# Tuning a two-helix minibinder against a bacterial tRNA methyltransferase

The starting design is a 64-residue minibinder that lays two helices against a putative bacterial tRNA (cytidine(34)-2'-O)-methyltransferase. Every structure and change in binding described here is computed, not measured.

Target sequence: MINIVLFEPEIPPNTGNIIRTCYSLGAKLHIIKPISFDLHPKYLRRYGAGRMLSDIRHEIHNSYDDFYKKYADRNIFYITRYGLKTYEKVDYNAEFKKNNDIWLMFGTESTGIPKKILASHIEKCLRIPMVSKMRSINLANSVCVIGYEVMRQLNWKDLSIYEVEKGKDFLLKNDFDKQTEC

Starting binder: SEEEIERRFIRAGQPIVEAYEEKKERAEEAGDDDEEADEAIDEAYLRAHQPVKRAYKRALRRLQ

Backbone model:
Amino acid sequence: MINIVLFEPEIPPNTGNIIRTCYSLGAKLHIIKPISFDLHPKYLRRYGAGRMLSDIRHEIHNSYDDFYKKYADRNIFYITRYGLKTYEKVDYNAEFKKNNDIWLMFGTESTGIPKKILASHIEKCLRIPMVSKMRSINLANSVCVIGYEVMRQLNWKDLSIYEVEKGKDFLLKNDFDKQTEC
Amino acid sequence: SEEEIERRFIRAGQPIVEAYEEKKERAEEAGDDDEEADEAIDEAYLRAHQPVKRAYKRALRRLQ
């Protein structure tokens, strides 16, 4: 199970977009409080393109300490600008084989993951490469980038790699040009 | 209670969320898809929301 962990998220549309990404990945979403916006579907649906928290496996944690109490024995990777290793250099397939899970923590939009936490886990800090004048990319984009690299290394486990409803040969078997149809 | 403190600070932040949504809608209606403008709206939201978040954390510490 891929576990996406949001540390005190701040911007409602980012959380809404991440719910949709977790749905698409088959990932479990963890949200660490405090948060200062409402997680109620009424408000998140407005931001999240119709996907709701109830559509995915999720867990809400009252604090980082509560999260860490439950999951301290897991191999958690921390996505941060301070990472000494870029995210793609981890062998996620090998990590997945250890416990049948992957744990990825993403920080608060304004300040990231607290430096005290990062300093305690330096070897688990992973960087998204970017041009030198950029400090970070959007939280929802970060989750998408990392989540799909993990799934690429897991050979798209449990994901459809072809069009299912119309079929993989849909564009080959159908003539969408009226001249060629005749 | 923790639940009451949370509800109070979500309510306190609601006008800031609504102002943010209005700015995003206005930018979208004007056809302004500039990423720099979107980032400025996000930064203004975060700046306005920081005092609410700090007050919330302070209230939680006092409960303990």
């Amino acid at each position: 199970m891929i576990n996406i962990v949001l540390f005190e998220p701040e911007i409602p549309p980012n959380t809404g977009n991440i719910i949709r990404t977790c749905y698409s990945l088959g990932a479990k979403l963890h949200i660490i409080k405090p948060i200062s916006f409402d997680l109620h579907p009424k408000y998140l649906r407005r931001y999240g393109a119709g996907r709701m928290l109830s559509d995915i496996r999720h867990e809400i944690h009252n604090s980082y300490d509560d999260f860490y109490k439950k999951y301290a024995d897991r191999n958690i990777f921390y996505i941060t600008r301070y990472g000494l290793k870029t995210y793609e250099k981890v062998d996620y397939n090998a990590e997945f084989k250890k416990n049948n899970d992957i744990w990825l923590m993403f920080g608060t939009e304004s300040t990231g993951i607290p430096k005290k936490i990062l300093a305690s886990h330096i070897e688990k800090c992973l960087r998204i490469p970017m041009v030198s004048k950029m400090r970070s990319i959007n939280l929802a984009n970060s989750v998408c980038v990392i989540g799909y690299e993990v799934m690429r290394q897991l050979n798209w486990k449990d994901l459809s790699i072809y069009e299912v409803e119309k079929g993989k040969d849909f564009l080959l078997k159908n003539d969408f040009d009226k001249q060629t149809e005749c | 209670s923790e639940e009451e403190i949370e509800r109070r600070f979500i309510r306190a932040g609601q006008p800031i969320v609504e102002a943010y949504e209005e700015k995003k809608e206005r930018a979208e209606e004007a056809g302004d898809d500039d990423e720099e403008a979107d980032e400025a709206i996000d930064e203004a939201y975060l700046r306005a929301h920081q005092p609410v978040k700090r007050a919330y954390k302070r209230a939680l510490r006092r409960l303990q």

From the binder's first helix, Glu6 forms a salt bridge with the target's Lys33, Ile10 rests on its Ser36 to Asp38 loop, and Tyr20 meets its Pro13. From the second, Tyr45 and Leu46 pack around the target's Ile11, His49 hydrogen bonds to its Ser36, and Lys53 pairs with its Glu8 and Glu10.

Each variant is built on the baseline, the best design up to that point, and compared with it.

## 1. Position 17

Binding for the valine 17 to isoleucine variant is predicted to be stronger than for the starting design. Valine only grazes the target's Phe37, whereas isoleucine packs against both Phe37 and Pro12, so the extra carbon probably fills a hydrophobic gap. The binder's Phe9 also settles onto the target's Pro34, Ile35 and Ser36. This becomes the baseline.

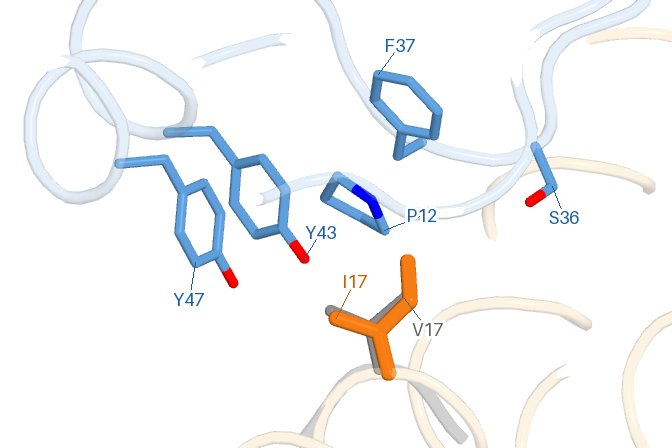
Valine 17 (gray, old) to isoleucine (orange, new), with target residues in blue, including Pro12 and Phe37. Here and below, any dashes link polar atoms that lie close in one sampled model; only those that persist from model to model count as bonds in the text.

## 2. Position 21

With glutamate 21 changed to aspartate, the binder is predicted to match the baseline. The shorter acid keeps a hydrogen bond to the target's Tyr47 but loses the packing there and the salt bridge to its Arg46, apparently at little cost. Glutamate stays.

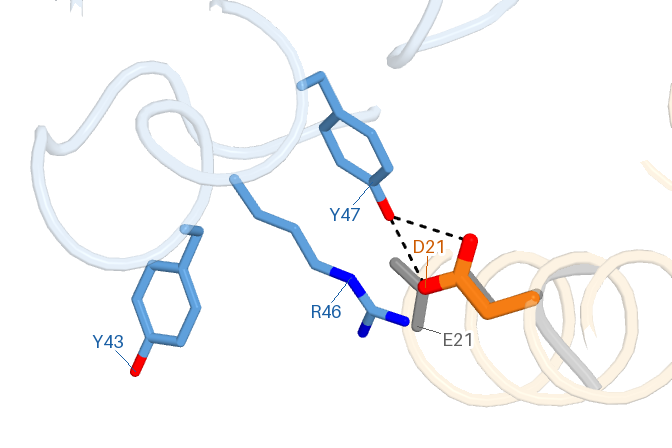
Glutamate 21 to aspartate, beside the target's Tyr43, Arg46 and Tyr47.

## 3. Positions 2 and 57

Changing glutamate 2 to arginine and lysine 57 to tyrosine is expected to increase binding. Arg2 brushes the target's Asn62, where glutamate had no steady contact. Tyr57 trades a salt bridge with the target's Glu8 for a hydrogen bond and still packs on its Pro34. Aromatic rings often sit well against proline, but either replacement could be responsible. Both carry forward.

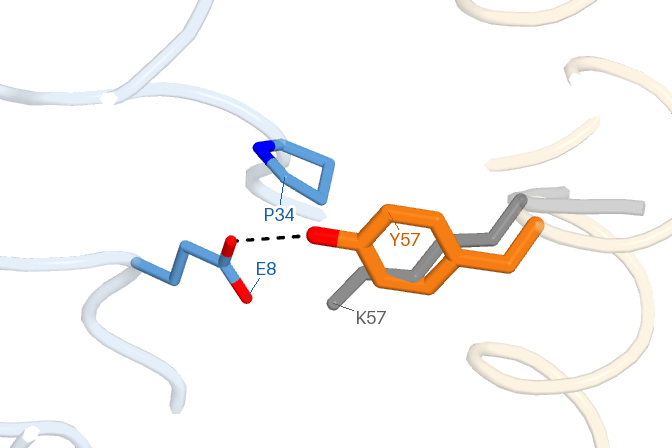
Lysine 57 to tyrosine, with the target's Glu8 and Pro34.

## 4. Position 9

Predicted binding for the phenylalanine 9 to alanine variant is about level with the baseline. The ring's packing on the target's Pro34 to Ser36 shrinks to a light touch on Ser36. Meanwhile, the binder's Ile10 regains contact with the target's Phe37 and Asp38, which may compensate. Phenylalanine stays.

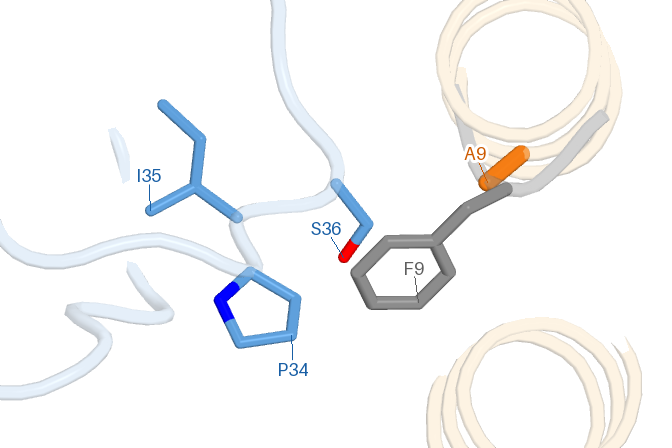
Phenylalanine 9 to alanine, next to the target's Pro34, Ile35 and Ser36.

## 5. Positions 49 and 57

With histidine 49 changed to aspartate and tyrosine 57 to methionine, the modelled binder falls far short of the baseline. Asp49 still hydrogen bonds to the target's Ser36 but stops packing on it and on Glu10. Met57 loses the hydrogen bond to the target's Glu8. A new negative charge near these glutamates is a plausible problem, though the two effects cannot be separated. Neither replacement is kept.

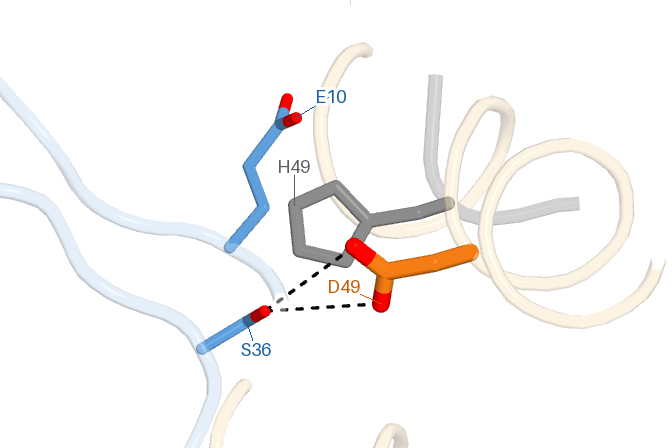
Histidine 49 to aspartate, with the target's Glu10 and Ser36.

## 6. Positions 9 and 21

After changing phenylalanine 9 to tyrosine and glutamate 21 to aspartate, binding is expected to stay about level. Tyr9 covers the same target loop as phenylalanine, and its hydroxyl finds no partner on the target. Asp21 exchanges the salt bridge with the target's Arg46 for a hydrogen bond to its Tyr47. The baseline stands.

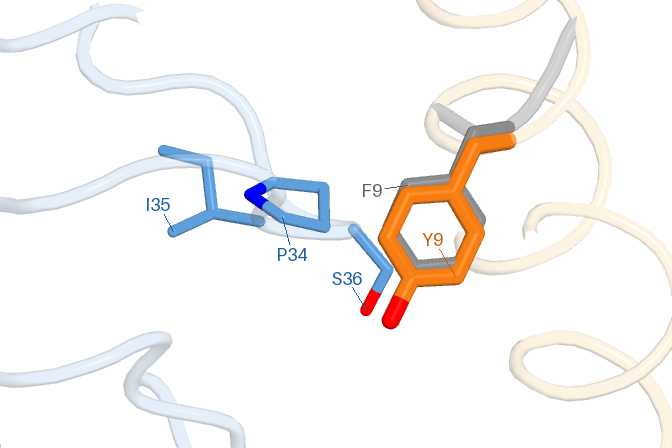
Phenylalanine 9 to tyrosine, against the target's Pro34, Ile35 and Ser36.

## 7. Position 9

Computed binding for the phenylalanine 9 to tryptophan variant is weaker than for the baseline. The larger ring only skims the target's Ser36. Alanine gives up the same packing without penalty, so bulk may be the trouble: here the binder's Glu21 also loses its salt bridge to the target's Arg46. Tryptophan is dropped.

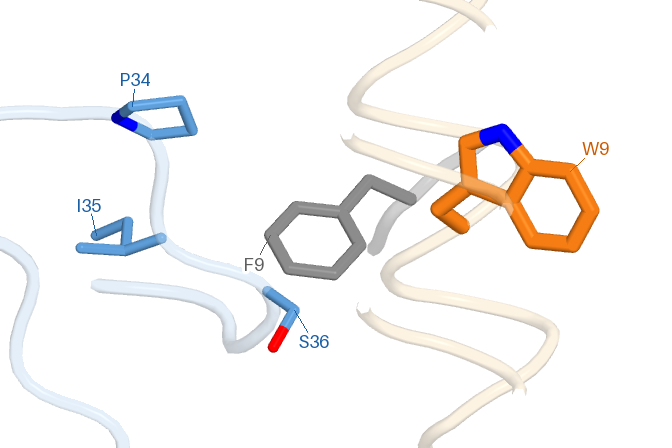
Phenylalanine 9 to tryptophan, near the target's Pro34, Ile35 and Ser36.

## 8. Position 56

With tyrosine 56 changed to histidine, the binder is predicted to outperform the baseline. Both rings on this second-helix site pack against the target's Pro34, so the contacts do not explain the gain. His56 joins the baseline.

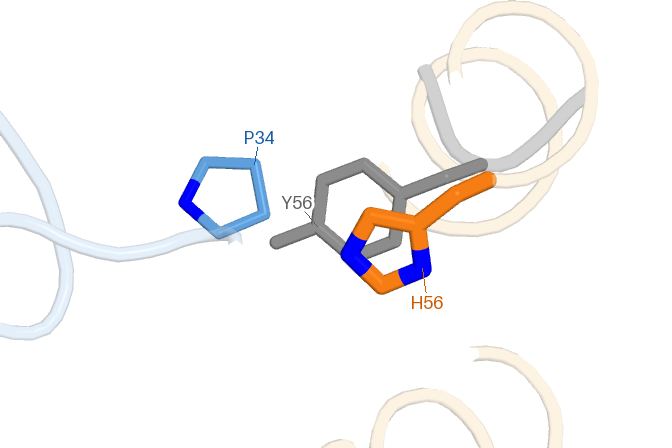
Tyrosine 56 to histidine, beside the target's Pro34.

## 9. Positions 21 and 49

Changing glutamate 21 to lysine and histidine 49 to arginine is expected to decrease binding. Lys21 puts a positive charge near the target's Arg46, where there was a salt bridge. Arg49 retains the hydrogen bond to the target's Ser36 but no longer packs on it. Charge repulsion and a poorer fit could both contribute, and neither replacement is kept.

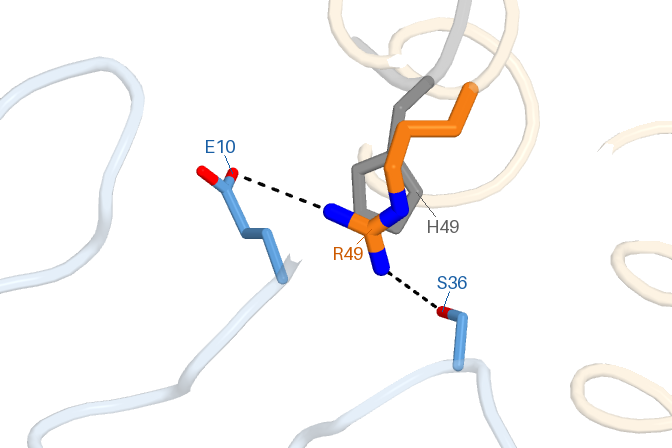
Histidine 49 to arginine, with the target's Glu10 and Ser36.

## 10. Position 21

On the current baseline, predicted binding for the glutamate 21 to aspartate variant is essentially unchanged. This time aspartate both bridges to the target's Arg46 and hydrogen bonds to its Tyr47, yet the added bond brings no clear benefit. Glutamate remains.

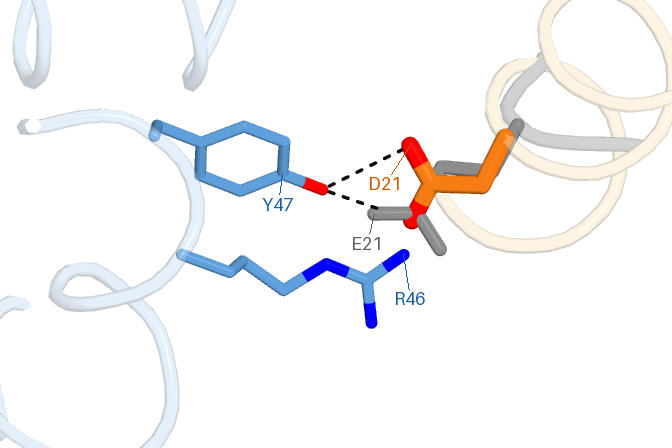
Glutamate 21 to aspartate, facing the target's Arg46 and Tyr47.

## 11. Position 18

With glutamate 18 changed to aspartate, the modelled binder matches the baseline. Neither side chain on this first-helix site makes steady contact with the target, and the charge is the same. The baseline is unchanged.

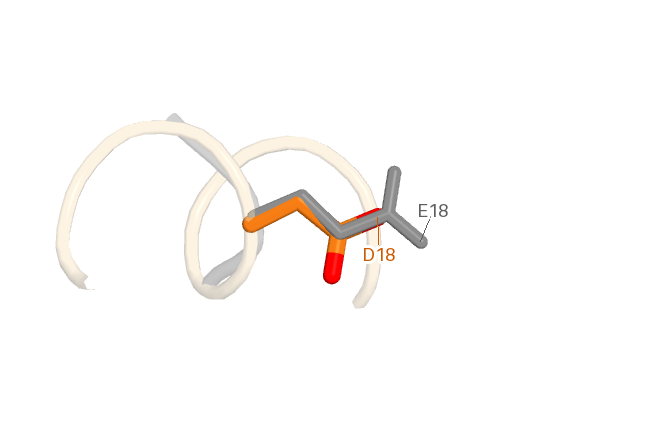
Glutamate 18 to aspartate, with no target residue close enough to draw.

## 12. Position 46

Changing leucine 46 to methionine is expected to weaken binding. Leucine packs against the target's Glu10, Ile11, Glu109 and Ser110, spanning two loops, while methionine loses Glu10. A branched side chain probably fills this space better than a flexible, linear one. Leucine stays.

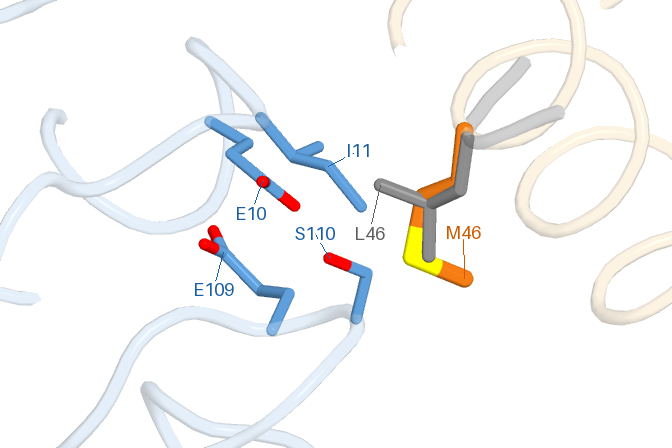
Leucine 46 to methionine, among the target's Glu10, Ile11, Glu109 and Ser110.

## 13. Positions 20 and 46

Predicted binding for the variant combining tyrosine 20 to valine with leucine 46 to tyrosine is far below the baseline. Val20 loses tyrosine's packing on the target's Ile11 and Pro13, Tyr46 holds on to only its Ser110, and the whole binder shifts. One side chain may be too small and the other too large, but their shares of the loss are unknown. Both are discarded.

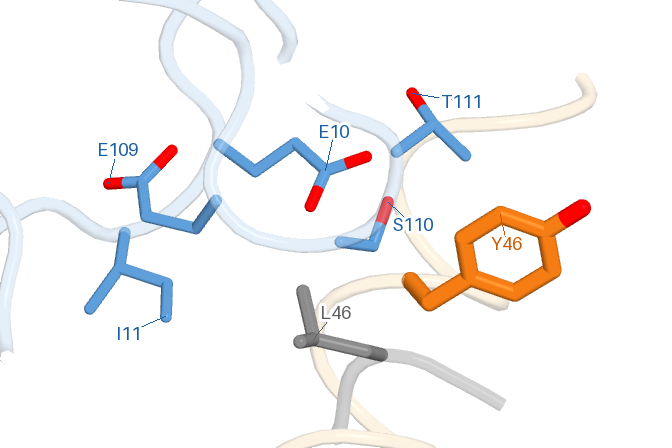
Leucine 46 to tyrosine, with the target's Glu10, Ile11 and Glu109 to Thr111.

## 14. Positions 6 and 21

With glutamate 6 changed to isoleucine and glutamate 21 to leucine, the binder is predicted to equal the baseline. The salt bridges from these positions to the target's Lys33 and Arg46 disappear. However, Leu21 packs on the target's Pro13, Arg46 and Tyr47, and the binder's Glu18 takes over the Arg46 pairing, perhaps balancing the loss. Both glutamates stay.

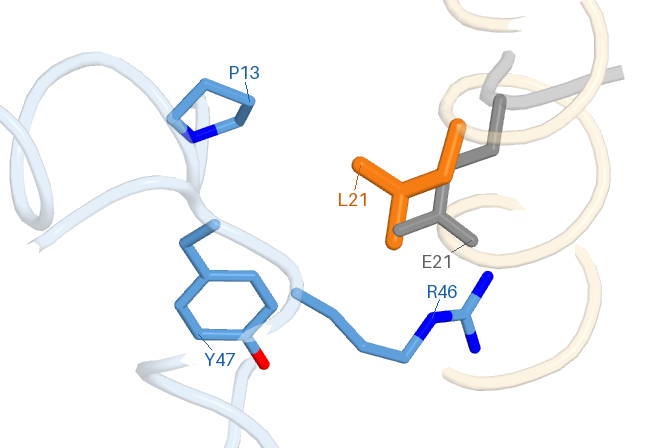
Glutamate 21 to leucine, against the target's Pro13, Arg46 and Tyr47.

## 15. Position 53

Changing lysine 53 to asparagine is expected to reduce binding sharply. Lysine forms salt bridges with the target's Glu8 and Glu10, whereas the short, neutral asparagine hydrogen bonds to its Ser36 instead. The binder's Phe9 also loses its packing. Leaving the acidic pair without this partner is the likeliest cause, and lysine is retained.

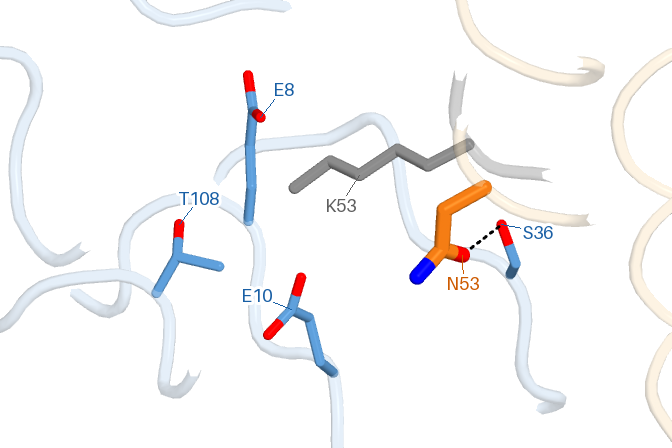
Lysine 53 to asparagine, with the target's Glu8, Glu10, Ser36 and Thr108.

## 16. Positions 16 and 43

Computed binding for the variant combining isoleucine 16 to leucine with glutamate 43 to glutamine is stronger than for the baseline. Neither position touches the target steadily, before or after, so contacts offer no explanation. Leucine's greater preference for helices or the removal of a negative charge might help. Both enter the baseline.

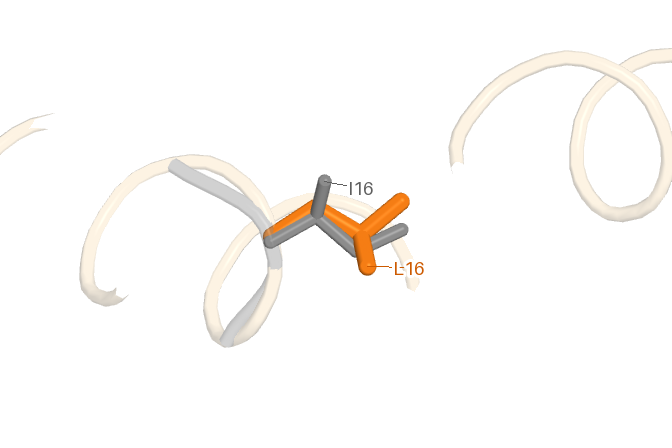
Isoleucine 16 to leucine, with no target residue near enough to show.

## 17. Positions 13, 18 and 21

With glycine 13 changed to alanine, and glutamates 18 and 21 each changed to aspartate, the binder is predicted to beat the baseline. Ala13, like glycine, just touches the target's Ser36, and Asp18 now grazes its Arg46. Asp21 keeps the Arg46 salt bridge and adds packing and a hydrogen bond with the target's Tyr47. Each aspartate was neutral alone, which hints that alanine stiffens the first helix, but it is never tested separately. All three are kept.

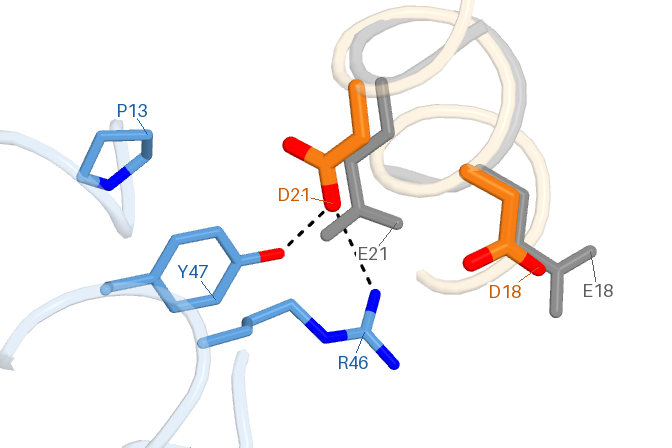
Glutamates 21 and 18 to aspartate, with the target's Pro13, Arg46 and Tyr47.

## What this target wants

The best design overall is variant 17, with a confidently modelled interface and predicted binding far stronger than at the start.

Final binder: SREEIERRFIRAAQPLIDAYDEKKERAEEAGDDDEEADEAIDQAYLRAHQPVKRAHYRALRRLQ

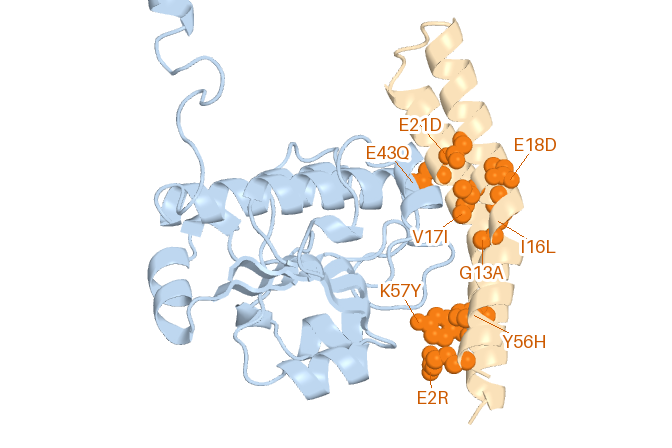
The final complex, with the target in pale blue, the binder in pale orange and side chains that differ from the start as orange spheres.

The predictions favor a long, positive side chain at binder position 53, facing the target's Glu8 and Glu10. They also favor branched hydrophobic residues: leucine at 46 between two target loops, and isoleucine at 17 against the target's Pro12 and Phe37. The binder's Tyr20 and Tyr45 flank the target's Ile11, His49 bonds to its Ser36, and His56 and Tyr57 pack on its Pro34. Of these rings, only His56 is tested alone. Helix-friendly residues at binder positions 13 and 16 appear in improved variants, though always alongside other replacements.

Binder position 9 accepts alanine, phenylalanine or tyrosine, and position 21 accepts either acid or, in one combination, leucine. The predictions argue against losing the charge at 53, tryptophan at 9 and methionine at 46. On the weaker evidence of paired replacements, they also disfavor lysine at 21, aspartate or arginine at 49, methionine at 57, valine at 20 and tyrosine at 46.